A binder for this site on a Lar family restriction alleviation protein has to solve two chemical problems at once. It must satisfy the backbone hydrogen bonding of an exposed strand edge, and it must cover a nonpolar patch of tryptophan and proline bordered by lysines and arginines.

Target sequence: MTAPALKPCPWCGREPSVMASRSGIGFLIMCDAALDECPATPAVDEGSMEKASRAWNKRASRWKPISDAPQDGTRLMLWDSVSKRSVFGSWRGDNPKITHYDAEPACPERD

Starting binder, a 65-residue miniprotein: SPGEIKLYEAEFTYEDDDGETTVTLRFKATDDELEEKIEEFKEQVAAFFGVESKEALDVKVKELN

Backbone model:
């Protein structure tokens, strides 16, 4: 079975590194950026790769009401409440199926 | 500015459906700014990792050197 894909560091966007825990039993997932390149360099250390991956990948959903969304061409993730799918695009205020939005996914590039 | 820049480690612990989870951060700070940075990190950890609020986090901090 393949390991689950790991999300980028939520502070700096760098792909994490994986190594064996110092205990020798588990796994450490970490942002190994230099301290001047990442303000937080987060890490999780768990007894299995499955739990470590779940902890590292857990992210809050930040869906916001569409009434707050900009209509100035800003690209957004838009939630279609009828089809139960998200679509990427700008909001123009003319589709009653769209009820929520979220920010464009973080850019994987830094600096 | 007062104090020299030091390296700190903060462990943020919270409960989820799978039991206890700990996220560890390492960062630079002076002693004077440490408390403010910890509060900022609590908000960021809660926001990024989906913890219900920063008050649900147990925090332990130590200096590394």

All structures and binding effects here are computed, not measured.

At the start, the binder's second strand pairs with the target backbone, T24 with target A43 and R26 with target A40. Binder L25 and the helix residues Q44, V45, F48 and F49 surround target W11, while binder D18 forms a salt bridge with target R54.

## Mutant 1: Q44F+G50L

Binder Q44 lies against target W11 and hydrogen-bonds to it, and loop residue G50 grazes target K58, R59 and A60. The predicted verdict on this pair is strongly affinity-reducing. No reliable bound structure emerges. Phenylalanine cannot keep the hydrogen bond, and leucine may not suit a loop shaped around glycine, so either swap could be responsible.

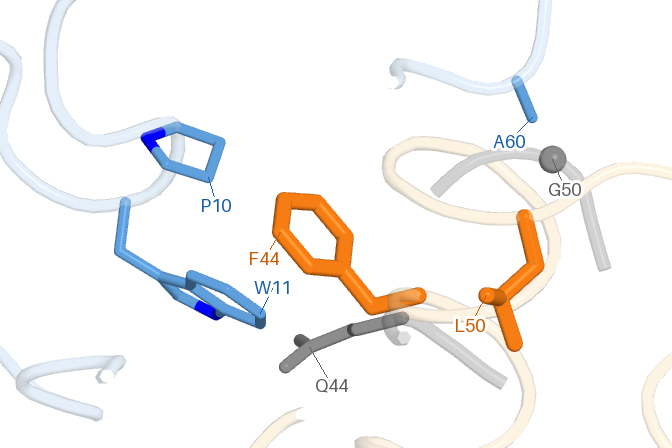
Q44F+G50L near target P10, W11 and A60, with old side chains gray, new ones orange and target residues blue. Here and below, any dashes link polar atoms that lie close in one sampled model; the text counts only contacts that most of the models share.

## Mutant 2: L25F+F49M

Binder L25, on the second strand, nestles among target W11, A40 and P42, and F49 also touches W11. The predicted outcome for target engagement is a large loss. The complex cannot be modelled with confidence. A rigid ring may crowd position 25, or methionine may cover the tryptophan less well.

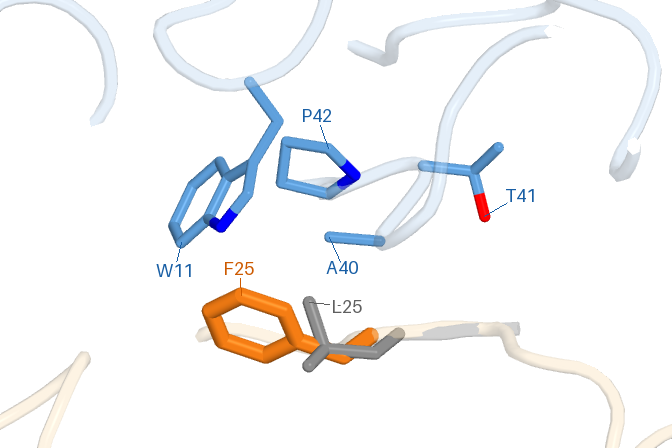
L25F with target W11, A40, T41 and P42.

## Mutant 3: T22I+Q44L

Binder T22, also on the second strand, skims target A43, V44 and E46, and Q44 has its hydrogen bond to target W11. In this binder, the pair reduces predicted binding. I22 stays marginal, and L44 touches W11 without the hydrogen bond. Binder F41 gains contact with W11, but V45 loses it and E20 loses its backbone hydrogen bond to target K51. Both nonpolar replacements of Q44 appear in weaker designs, suggesting that its amide matters, though neither comes alone.

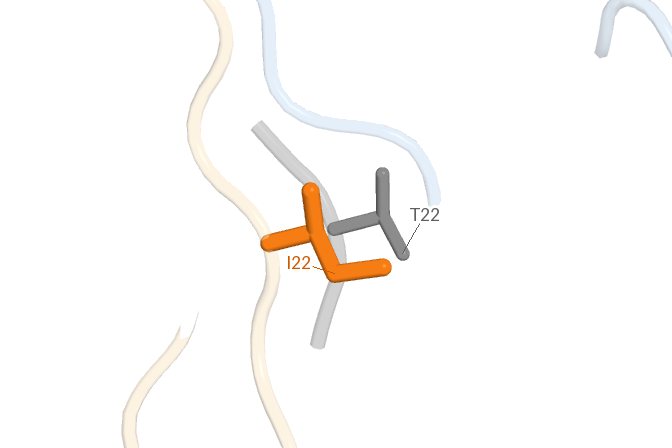
T22I in close-up.

## Mutant 4: F48M

Binder F48 rests against target P10 and W11 and makes a backbone hydrogen bond with target A60. Once the swap is made, the modelled interaction is essentially preserved. Methionine keeps these contacts, although binder Q44 lies less closely against W11. The aromatic ring seems dispensable.

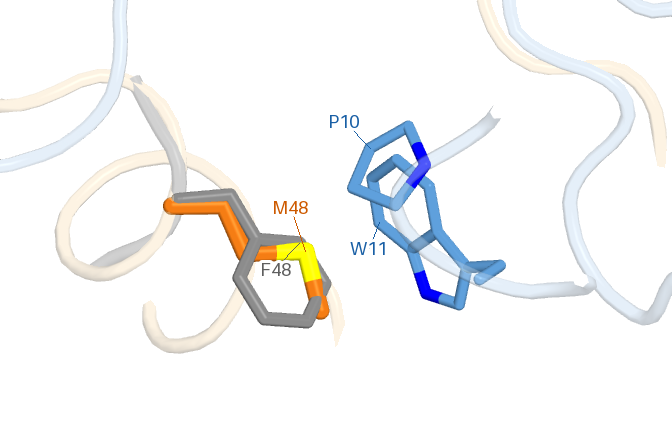
F48M with target P10 and W11.

## Mutant 5: F48N

The same phenylalanine, covering target P10 and W11, now becomes a small amide. This swap is predicted to enhance affinity, and it becomes the best design so far. N48 keeps only the P10 contact, while binder F49 now reaches target P42. Since the bulky methionine changes little, a shorter or more polar side chain may let the helix settle better.

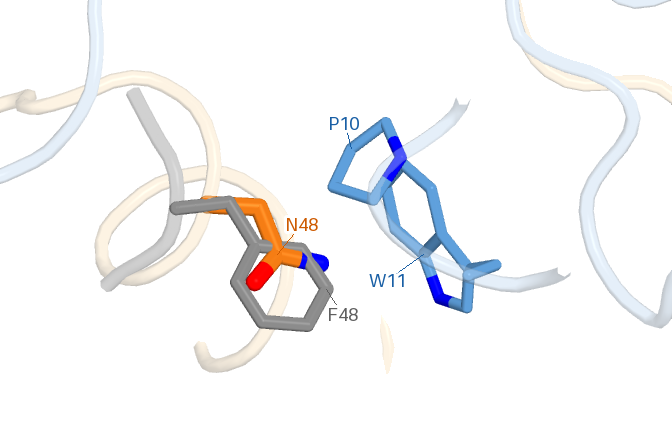
F48N with target P10 and W11.

## Mutant 6: A47V+K62V

Binder A47, in the helix, brushes target A60, while K62 on the third strand has no lasting target contact. The computed outcome is an improvement, and both swaps carry forward. V47 makes a backbone hydrogen bond with A60, and binder N48 gains one to target R59. Valine may reposition the helix end or, at 62, steady the strand; the credit cannot be divided.

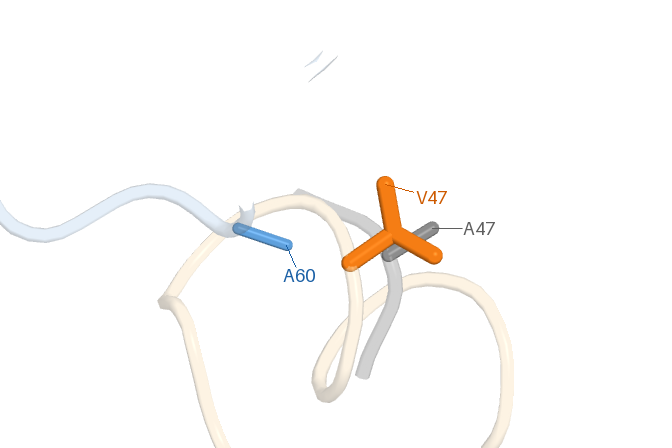
A47V with target A60.

## Mutant 7: L7I+A46V

Binder L7, on the first strand, touches target L35, and A46 in the helix only skirts target A60. Together these swaps boost predicted binding, and both join the best design so far. The new residues touch the same partners, and binder V45 loses contact with target W11, so the contacts do not explain the gain.

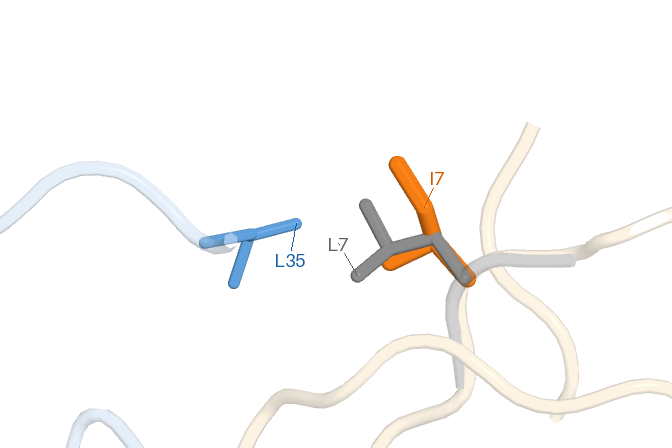
L7I with target L35.

## Mutant 8: G3Y+F41L

Binder G3 sits in a loop clear of the target, and F41 in the helix leans on target A40. With both swaps made, predicted binding holds level, so neither is kept. Neither new residue makes lasting contact, and binder R26 loses its hydrogen bond to target T41. Meanwhile binder T22 gains a backbone hydrogen bond to target E46, V23 meets target V44, and V45 returns to target W11. Gains and losses may cancel.

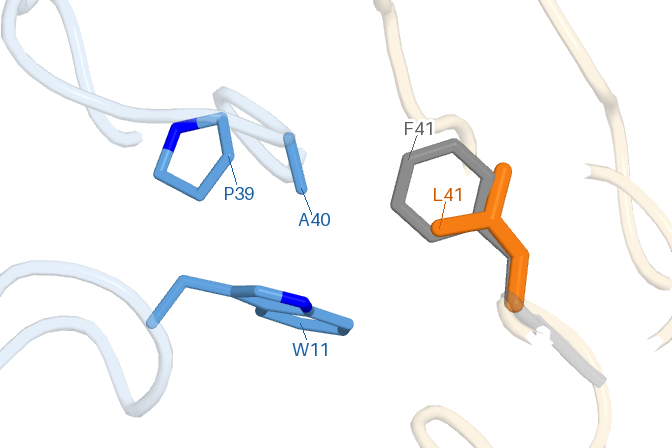
F41L with target W11, P39 and A40.

## Mutant 9: E15Q

Binder E15, on the first strand, does not engage the target. The prediction is affinity-neutral. Glutamine makes no contact either, so this charge appears unimportant.

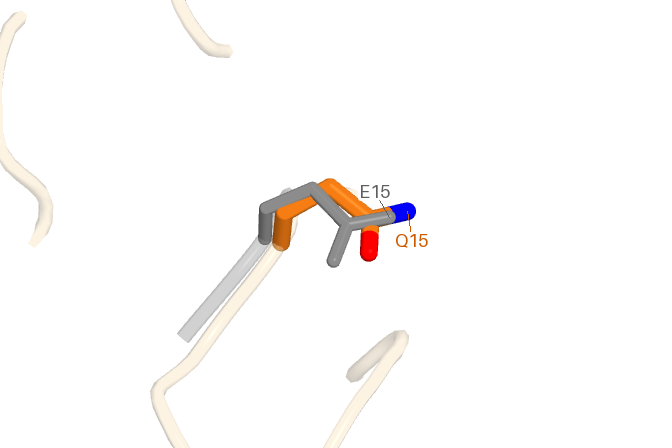
E15Q in close-up.

## Mutant 10: A29T

Binder A29 lies on the second strand, beyond the stretch that meets the target. The modelled outcome is no real change. Threonine generally suits strands, but it finds no target partner here.

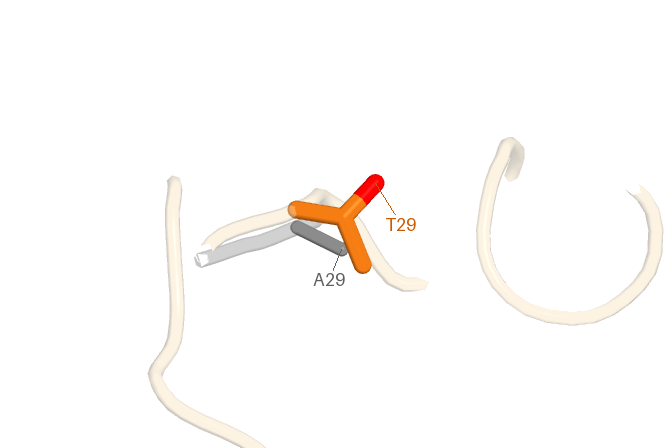
A29T in close-up.

## Mutant 11: E63Q

Binder E63 is on the third strand, outside the interface. This swap does not appreciably alter predicted binding. Glutamine also stays off the target, which probably makes the lost charge irrelevant.

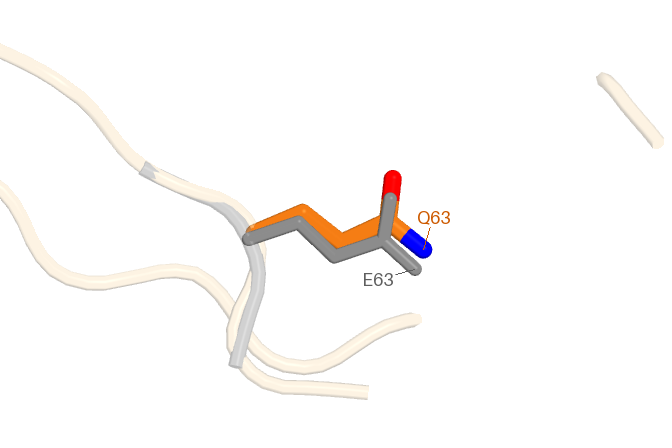
E63Q in close-up.

## Mutant 12: L25W+V47I

Binder L25 fits among target W11, A40 and P42, and V47 has its backbone hydrogen bond with target A60. Once both are enlarged, the predicted interaction is severely undermined. No trustworthy binding arrangement is found. As with L25F, an aromatic ring may overfill a leucine-sized space, although each comes with a second swap that could contribute.

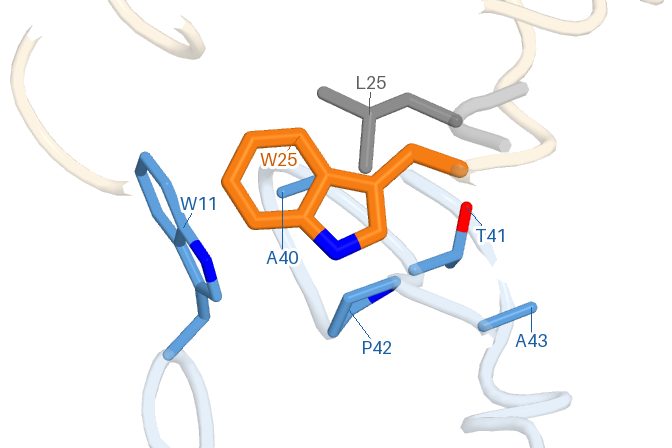
L25W with target W11, A40, T41, P42 and A43.

## Mutant 13: E11D+K37M

Binder E11 on the first strand and K37 in the helix both lack a steady target partner. The pair comes out neutral for predicted affinity. Neither replacement engages the target, and a new contact between binder F49 and target P10 brings no evident benefit.

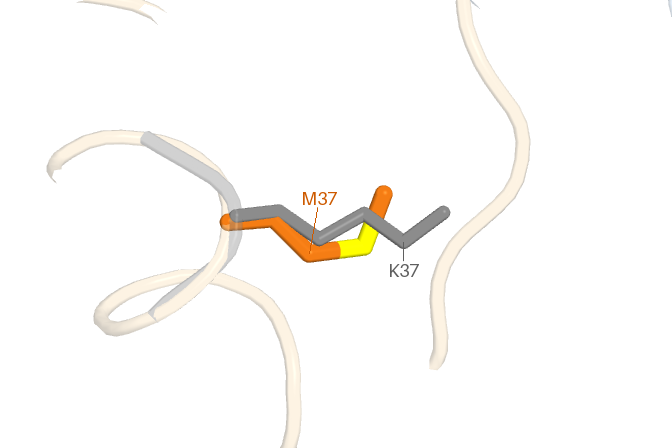
K37M in close-up.

## Mutant 14: E52P

Binder E52 sits in the loop after the helix, off the interface. The computed outcome for engagement is unchanged. Proline makes no target contact and seems tolerated by the loop, while binder V45 regains target W11.

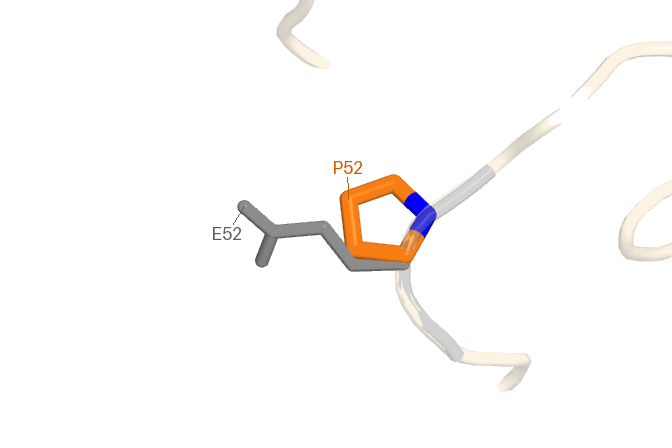
E52P in close-up.

## Mutant 15: E11D

Binder E11, which has no target partner, is now shortened on its own. Predicted binding stays about the same. Aspartate keeps the charge and likewise touches nothing on the target.

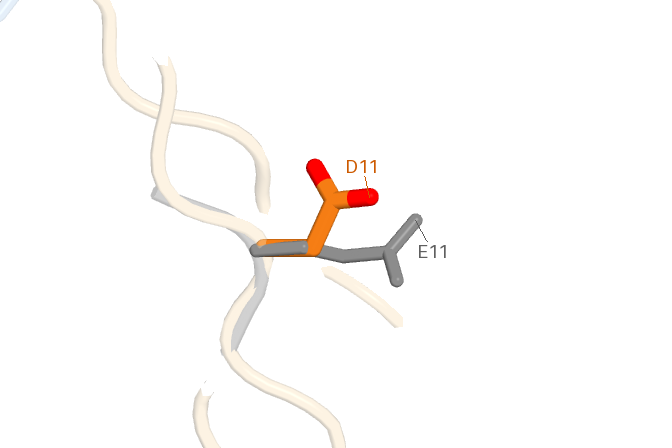
E11D in close-up.

## Mutant 16: K37M+E52P

Binder K37 and E52, both outside the interface, are swapped together. The modelled interaction is preserved, and the best design so far stands. Neither new residue meets the target. Binder D18 gains a backbone hydrogen bond to target K51 while D16 loses a salt bridge with target K58, possibly an even trade.

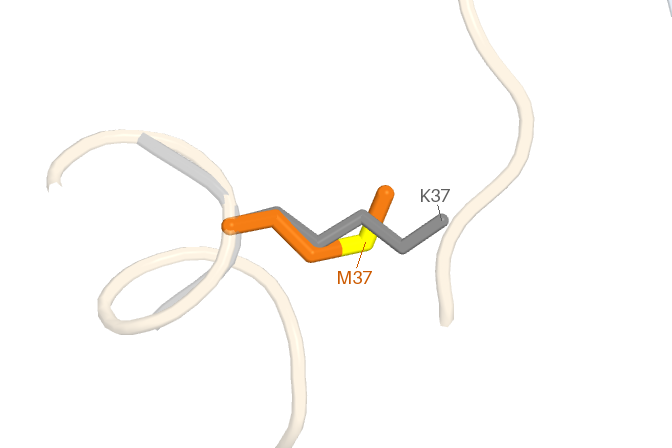
K37M in close-up.

## The resulting design

The overall best is mutant 7, carrying L7I+A46V+A47V+F48N+K62V. It is predicted to bind far better than the start, with a confidently modelled interface.

Final sequence: SPGEIKIYEAEFTYEDDDGETTVTLRFKATDDELEEKIEEFKEQVVVNFGVESKEALDVKVVELN

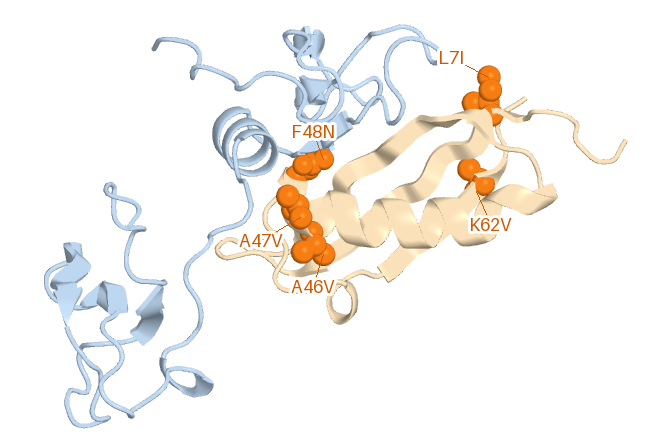
The whole final complex, with the target pale blue, the binder pale orange and side chains that differ from the start as orange spheres.

## What this target wants

The predictions favor a binder that pairs with the target backbone through T24 and R26 and encloses target W11. That enclosure uses a medium-sized aliphatic residue, L25, a hydrogen-bonding amide, Q44, and an aromatic ring, F49, which also reaches target P42 and W56.

At the helix end, the clearest single preference is asparagine over phenylalanine or methionine at 48. In the final model, N48 touches target P10 and W11, and binder V47, N48 and G50 make backbone hydrogen bonds with target A60, R59 and K58, respectively. At the edges, binder I7 and K28 cover target L35, and the acidic D16 and D18 complement target K58 and R54.

The predictions argue against aromatics at binder position 25 and nonpolar replacements at 44, and they suggest caution with F49M, G50L, T22I and V47I, though all of this rests on paired swaps. The swaps tried at binder positions 11, 15, 29, 37, 52 and 63 offer no predicted gain.